Reshaping an antibody interface against RSH1

A loop leucine on the target, met by side chains from all three heavy-chain binding loops, marks the site of this antibody Fv. The target is the putative chloroplastic GTP diphosphokinase RSH1 of Pentapetalae, or possibly one domain of it. All structures and binding outcomes here are computed, not measured.

Target sequence: MSSREFVDTITRDLLGSRVFVFTPGGEIKHLPKGATVIDYAYMIHTEIGNKMVAAKVNGNLVSPLHVLANAEVVEIITYNIVY

Starting Fv: VH: EVQLVESGGGLIQPGGSLRLSCAASGLDFSKNTYSWVRQAPGKGLEWVSVIYRLGNTAYADSVKGRFTISRDNSKNTLYLQMNSLRAEDTAVYYCARIGEYDSSWGQGTLVTVSS VL: DIQMTQSPSSLSASVGDRVTITCQASQDIDKLLNWYQQKPGKAPKLLIYDASSLQTGVPSRFSGSGSGTDFTFTISSLQPEDIATYYCQQTLGKDGTFGQGTRLEIK

The predicted pose of the binder on its target:
């Protein structure tokens, strides 16, 4: 497998197997495709996942089961801090 | 057609352990969120535990530290390990695939905790 | 914890009646509320998601409304097959709390 073929394969896999979202501050975060908003909270930090009380996607409250889509703005709410 | 079939229920003494299984078919098992929900005889539905798509878990306070949810993607099977069982754990235990806009439920398996 | 309070706990109504069940959340849950039907000896069946969206295959006599903390489930014209216990469930929190249920019987 050539270096170009390897890069192309990895790029296709990432584009087909990953999703990207934005923090409220505009930082980009990458996750496996199919990740839920609660999976995202745990990816940021175990304590954030444990303390999550709500989440917003594009300004709207969502279930922890909400499956993330590309370019969504994700806000994780704990009782002390918004992430 | 999505099917979920629970097994492993039965009669057990307080302090005992039991492992429930939920065999799933008709779906891509590894790409779903699964829950255990229980119902004591004549009572309402009570959420017990969830395992999310990427393997993160959560538990009701009443079972935290005693119950463990897990899955085996190679067997398309969800598990609930129940330790230190108490009389108040007596219930029909349902497994469910829970989506944001839909759900699929098994028929339930009865766990009775009694001397 | 988000607590869900259903009213009434039970009711009887005649075929053709309009039936209303309410559910109150202990905090604002927006529209993140489901309604389930459970017939005796059966698993729960999802009827309504996101407070007002009807699940595929559910008859149009079933409806839901509300947002925030106060929610209403309505059967516009009660049918004999609607005998069941009905549950609301909040879907905002990780724990997915259910109301205590409303048992519906036909007079």
């Amino acid at each position: 497998m050539s270096s170009r073929e390897f890069v192309d394969t990895i790029t296709r896999d990432l584009l087909g197997s990953r999703v990207f979202v934005f923090t409220p501050g505009g930082e980009i975060k990458h996750l496996p495709k199919g990740a839920t908003v609660i999976d995202y909270a745990y990816m940021i930090h175990t304590e954030i996942g444990n303390k999550m009380v709500a989440a917003k996607v594009n300004g709207n409250l969502v279930s922890p089961l909400h499956v993330l889509a590309n370019a969504e703005v994700v806000e994780i709410i704990t009782y002390n801090i918004v992430y | 057609e999505v099917q979920l079939v629970e097994s492993g229920g039965g009669l057990i003494q307080p302090g005992g352990s039991l492992r429930l299984s939920c065999a799933a078919s008709g779906l891509d098992f590894s790409k779903n969120t699964y829950s255990w929900v229980r119902q004591a005889p004549g009572k309402g539905l009570e959420w017990v535990s969830v395992i999310y798509r990427l393997g993160n878990t959560a538990y009701a306070d009443s079972v935290k530290g005693r119950f463990t949810i897990s899955r085996d993607n190679s067997k398309n099977t969800l598990y609930l390990q129940m330790n230190s069982l108490r009389a108040e754990d007596t219930a029909v235990y349902y497994c469910a695939r829970i989506g944001e806009y839909d759900s699929s439920w098994g028929q339930g398996t009865l766990v009775t905790v009694s001397s | 914890d988000i607590q869900m309070t259903q009213s009434p706990s039970s009711l009887s109504a005649s075929v053709g009646d309009r039936v209303t069940i309410t559910c109150q959340a202990s905090q604002d849950i927006d529209k993140l509320l489901n309604w389930y039907q459970q017939k005796p000896g059966k698993a729960p069946k999802l009827l309504i998601y996101d407070a007002s969206s009807l699940q595929t295959g559910v008859p149009s006599r079933f409806s839901g409304s509300g947002s925030g903390t106060d929610f209403t489930f309505t059967i516009s014209s009660l049918q004999p097959e609607d005998i069941a216990t009905y549950y609301c469930q909040q879907t905002l929190g990780k724990d997915g709390t259910f109301g205590q249920g409303t048992r519906l019987e036909i007079k």

Binder residues are marked HC (heavy chain) or LC (light chain), and unmarked residues belong to the target. Numbering is sequential along each chain and follows no antibody scheme. Each design is made from the best so far, the incumbent.

1. Phenylalanine stands in place of HC Thr33, which contacts Leu65; threonine in place of HC Arg53, which hydrogen-bonds to the Gly34 backbone; and isoleucine in place of LC Gly93, which grazes Pro64. These substitutions are expected to lower affinity sharply. No reliable complex emerges, so crowding by the two enlarged side chains is only a possibility.

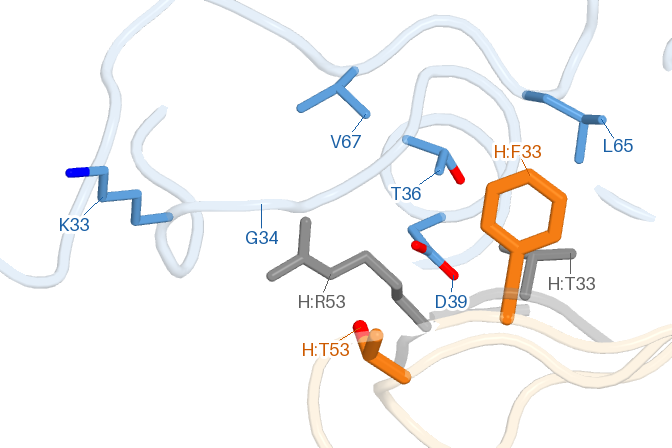
Threonine for HC Arg53 and phenylalanine for HC Thr33, overlaid on the earlier pose near Gly34 and Leu65, with old side chains gray, new ones orange and target residues blue. Here and below, any dashes link polar atoms that lie close in one sampled model; the text goes by what most predictions agree on, which may be fewer bonds.

2. Leucine replaces HC Thr33, beside Leu65; asparagine replaces HC Tyr52, which covers Ile38 and Leu65; and histidine replaces HC Glu100, hydrogen-bonded to His66. My guess from the modelling is that binding weakens greatly. The binder's position becomes uncertain, perhaps because it gives up both aromatic cover and an acidic partner for His66.

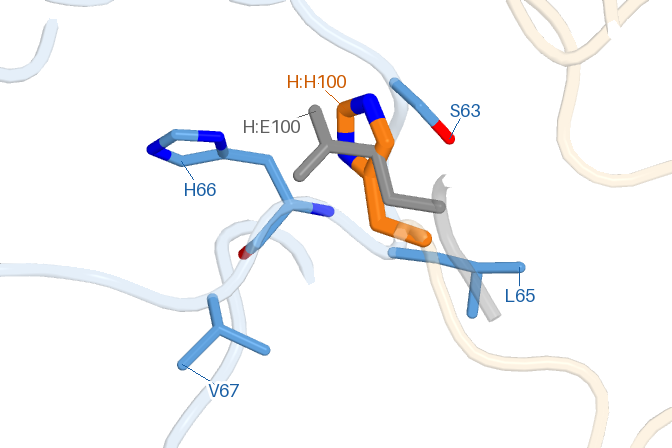
Histidine for HC Glu100, near Leu65 and His66.

3. The sole substitution is phenylalanine in place of LC Leu92, which rests against Ala54 and Leu61. This binder is predicted to fall far short of the incumbent, and it cannot be placed reliably. Both side chains are hydrophobic, so the likely difficulty is the ring's size or shape.

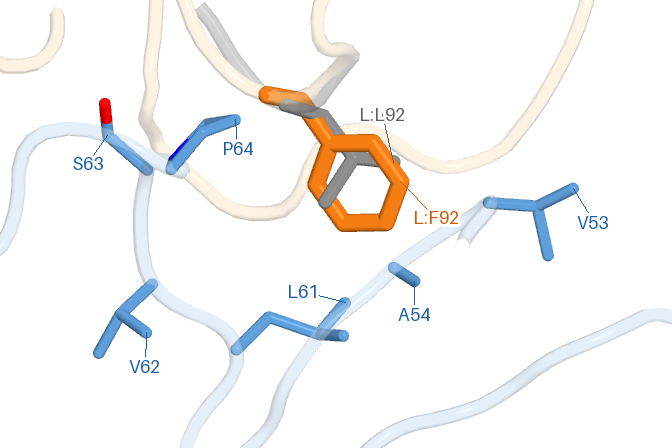
Phenylalanine for LC Leu92, overlaid on the earlier pose near Ala54 and Leu61.

4. Leucine replaces HC Tyr52, over Ile38 and Leu65; alanine replaces HC Asn56, which hydrogen-bonds to Asp39 and touches Tyr42; and tyrosine replaces HC Ile98, against Leu65. Affinity is expected to drop steeply. The leucine meets Ile38 and Tyr42, the alanine Tyr42 and the tyrosine Leu65, while HC Arg53 gains a bond to the Lys33 backbone. Losing the HC Tyr52 contact with Leu65 may contribute.

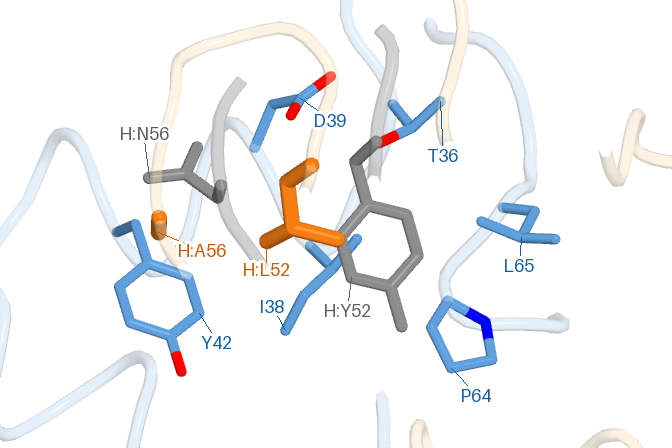
Leucine for HC Tyr52 and alanine for HC Asn56, near Ile38, Asp39 and Tyr42.

5. Tryptophan stands in place of HC Tyr52, over Ile38 and Leu65; asparagine in place of HC Leu54, against Pro32, Ala35 and Asp39; and arginine in place of LC Gly93, near Pro64. My prediction is much weaker binding. No dependable pose results, and added bulk or lost hydrophobic contact could each be responsible.

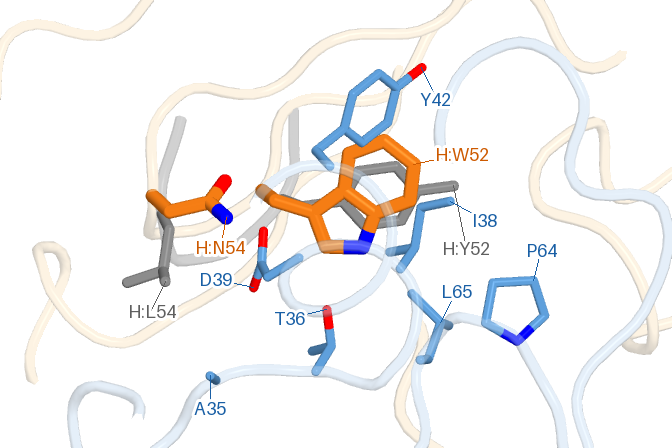
Tryptophan for HC Tyr52 and asparagine for HC Leu54, overlaid on the earlier pose near Ile38 and Asp39.

6. Lysine replaces HC Arg53, bonded to the Gly34 backbone. Tyrosines replace LC Leu32, against Leu61 and Val62, and LC Thr91, whose backbone bonds to Ser63. The modelled binder underperforms the incumbent by a wide margin. Its contacts are unresolved, but two new rings may overfill the light-chain side.

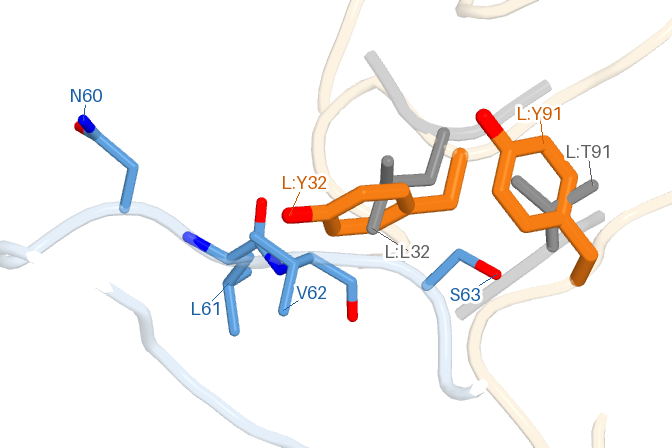
Tyrosines for LC Leu32 and LC Thr91, overlaid on the earlier pose near Leu61 and Ser63.

7. Glycine stands in place of HC Asn56, which hydrogen-bonds to Asp39 and touches Tyr42. The substitution is expected to raise affinity, and this design becomes the incumbent. Glycine only brushes Tyr42, so its own contacts do not explain the gain. Its backbone freedom may let the loop settle more comfortably.

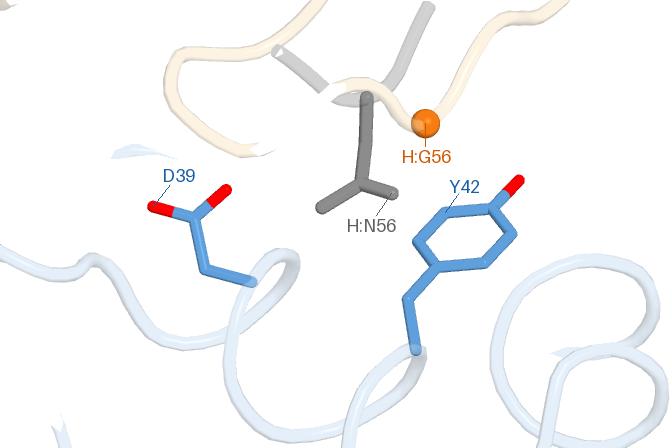
Glycine for HC Asn56, near Asp39 and Tyr42.

8. Histidine replaces HC Tyr52, now against Ile38, Tyr42 and Leu65; aspartate replaces HC Gly99, which grazes Leu65; and asparagine replaces LC Thr91, now only skimming Ser63 and Pro64. My guess from the computation is that binding weakens greatly. The asparagine hydrogen-bonds to Ser63, which HC Glu100 also reaches, and the aspartate remains marginal. Histidine retains only Ile38, a loss that plausibly outweighs these gains.

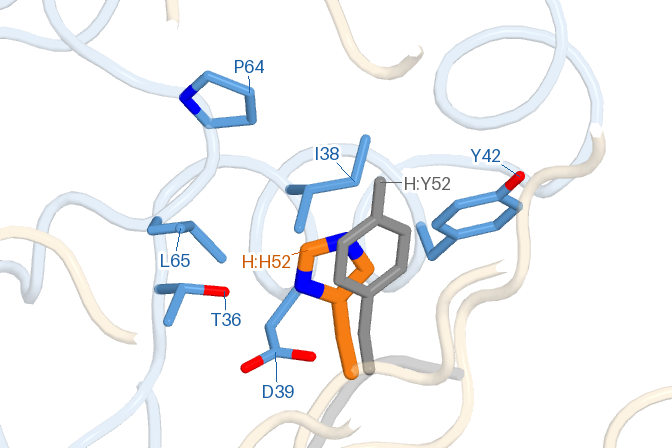
Histidine for HC Tyr52, near Ile38, Tyr42 and Leu65.

9. Phenylalanine replaces HC Tyr52, over Ile38, Tyr42 and Leu65; threonine replaces HC Gly99, near Leu65; and glutamate replaces LC Leu32, against Leu61 and Val62. This binder is predicted to trail far behind the incumbent. No trustworthy pose emerges. Charge on a hydrophobic patch is one suspect, so the missing hydroxyl cannot be singled out.

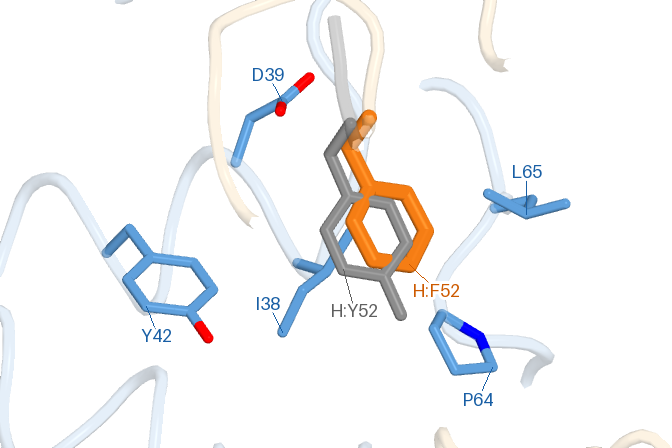
Phenylalanine for HC Tyr52, overlaid on the earlier pose near Ile38, Tyr42 and Leu65.

10. Isoleucine stands in place of HC Thr57, whose backbone hydrogen-bonds to Tyr42. The substitution is expected to leave affinity about intact, and the incumbent stays. That bond persists, presumably because it needs no particular side chain, although HC Arg53 loses its bond to Gly34.

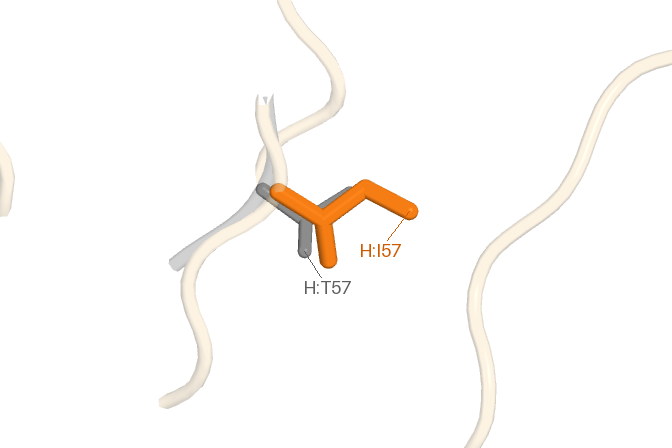
Isoleucine for HC Thr57, with no target residue close enough to draw.

11. Valine replaces HC Leu54, which touches Asp39 and bonds to it through the backbone; another valine replaces HC Glu100, against Leu65 and bonded to His66; and tyrosine replaces LC Leu92, against Ala54 and Leu61. I predict much weaker binding. The complex is unresolved. The ring recalls design 3, and valine's side chain cannot hydrogen-bond to His66.

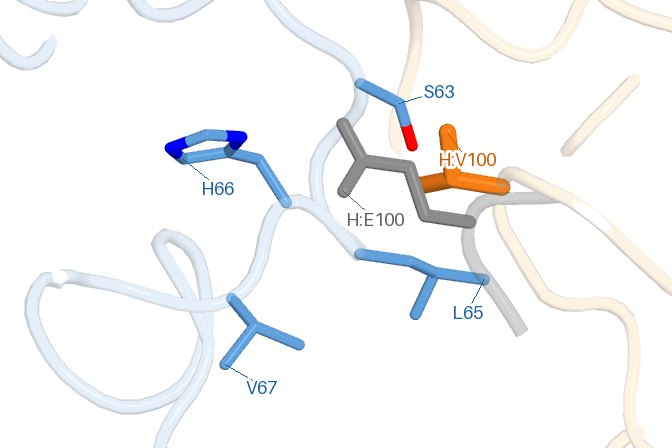
Valine for HC Glu100, overlaid on the earlier pose near Leu65 and His66.

12. Lysine replaces HC Arg53, bonded to the Gly34 backbone; glutamate replaces LC Leu92, against Ala54 and Leu61; and proline replaces LC Gly93, which skims Val53 and Pro64. In the computation, this binder greatly underperforms the incumbent and finds no convincing placement. A buried carboxylate or a stiffened loop could explain this.

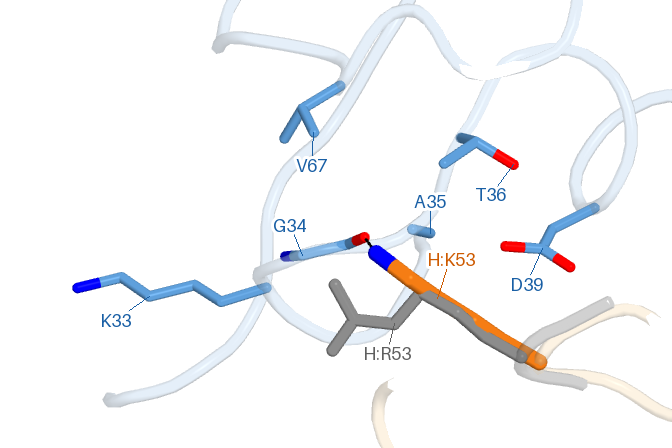
Lysine for HC Arg53, near Lys33, Gly34 and Thr36.

13. Isoleucine again replaces HC Thr57, backbone-bonded to Tyr42, now with glutamate in place of HC Ile98, against Leu65, and asparagine in place of LC Asp30, against Leu61. Together they are expected to raise affinity, and all three carry forward. The Tyr42 and Leu61 contacts persist, the glutamate scarcely reaches Leu65, and LC Leu32 gains Ser63. Isoleucine alone is neutral, which suggests a role for the other substitutions, but the contacts offer no clear cause.

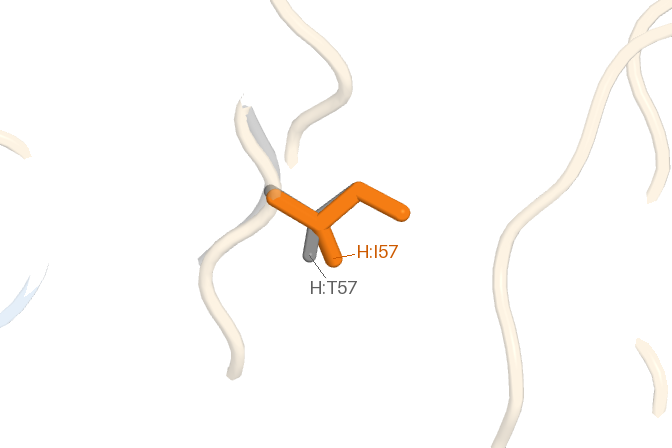
Isoleucine for HC Thr57, with no target residue within drawing distance.

14. Lysine replaces HC Arg53, now touching Gly34 and bonded to the Lys33 backbone, and serine replaces LC Gly93, near Val53 and Pro64. Proline replaces LC Lys94, which contacts Ile38 and Met52 and bonds to the Gly49 and Asn50 backbones. My guess from the modelling is that binding strengthens, and this design becomes the incumbent. HC Lys53 bonds to the Gly34 backbone and touches Thr36, the serine stays peripheral, and LC Leu32 loses Ser63. Proline nestles against Met52, Val53 and Pro64, where nonpolar contact and rigidity may repay the lost hydrogen bonds, though its share is not isolated.

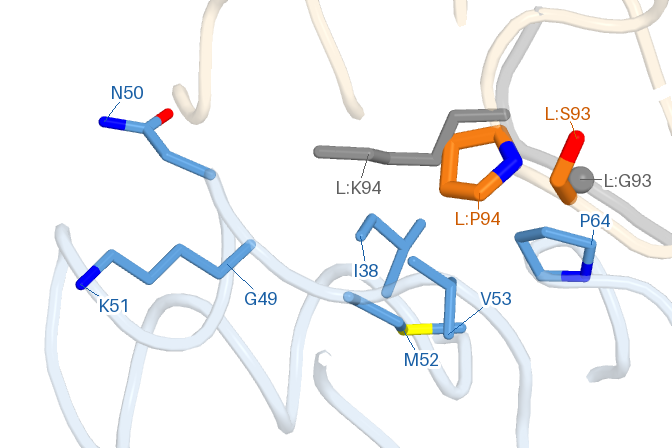
Proline for LC Lys94 and serine for LC Gly93, near Met52, Val53 and Pro64.

15. Proline replaces HC Thr33, against Leu65; tryptophan replaces HC Tyr52, over Ile38, Tyr42 and Leu65; and arginine replaces LC Asn30, against Leu61. This binder is predicted to fall far below the incumbent. Tryptophan keeps all three contacts, arginine adds a bond to the Leu61 backbone, and LC Leu32 regains Ser63. However, proline hardly reaches Leu65, HC Lys53 leaves Thr36 and HC Glu100 loses its His66 bond, suggesting a poorer heavy-chain fit.

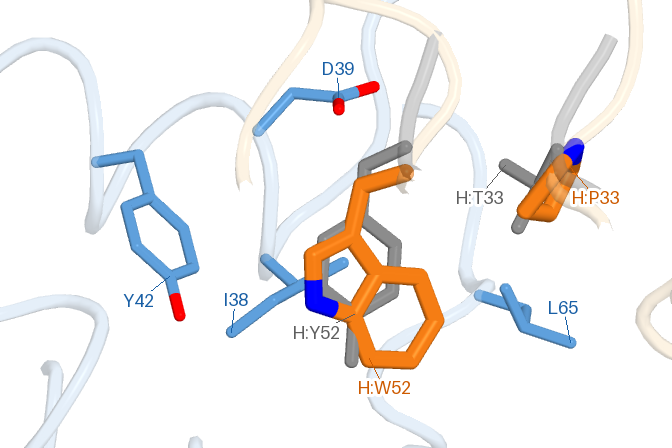
Tryptophan for HC Tyr52 and proline for HC Thr33, near Ile38, Tyr42 and Leu65.

Design 14, which also inherits the substitutions of designs 7 and 13, is the best overall. Its interface is modelled with confidence, and it is predicted to bind far better than the starting Fv.

Final Fv: VH: EVQLVESGGGLIQPGGSLRLSCAASGLDFSKNTYSWVRQAPGKGLEWVSVIYKLGGIAYADSVKGRFTISRDNSKNTLYLQMNSLRAEDTAVYYCAREGEYDSSWGQGTLVTVSS VL: DIQMTQSPSSLSASVGDRVTITCQASQDINKLLNWYQQKPGKAPKLLIYDASSLQTGVPSRFSGSGSGTDFTFTISSLQPEDIATYYCQQTLSPDGTFGQGTRLEIK

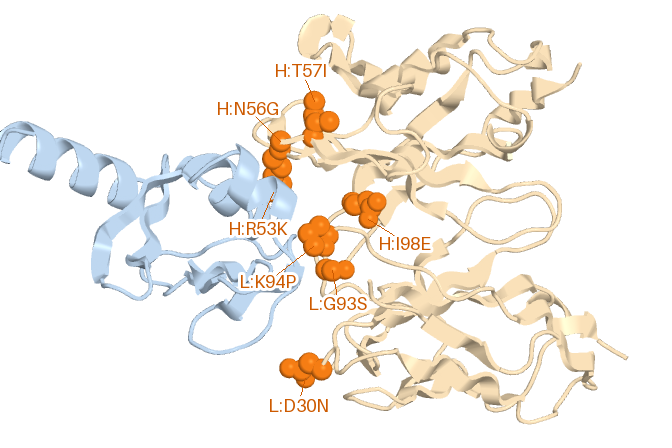
The final complex, with the target pale blue, the binder pale orange and side chains that differ from the start as orange spheres.

The predictions favor hydrophobic cover bordered by hydrogen bonds. HC Tyr52 spans Ile38, Tyr42 and Leu65, with the small HC Thr33 also on Leu65 and the acidic HC Glu100 bonded to His66. HC Lys53 reaches the Gly34 backbone, HC Leu54 and HC Ile57 bond through their backbones to Asp39 and Tyr42, and glycine is preferred to asparagine at HC position 56. On the light-chain side, they favor the aliphatic LC Leu32 and LC Leu92 around Leu61 and, as parts of combinations, neutral LC Asn30 beside Leu61 and compact LC Pro94 against Met52, Val53 and Pro64.

The clearest thing to avoid is an aromatic ring at LC position 92. Every design replacing HC Thr33, HC Tyr52, HC Leu54, HC Glu100 or LC Leu32 is also predicted to bind much worse, although each carries other substitutions that may share the blame.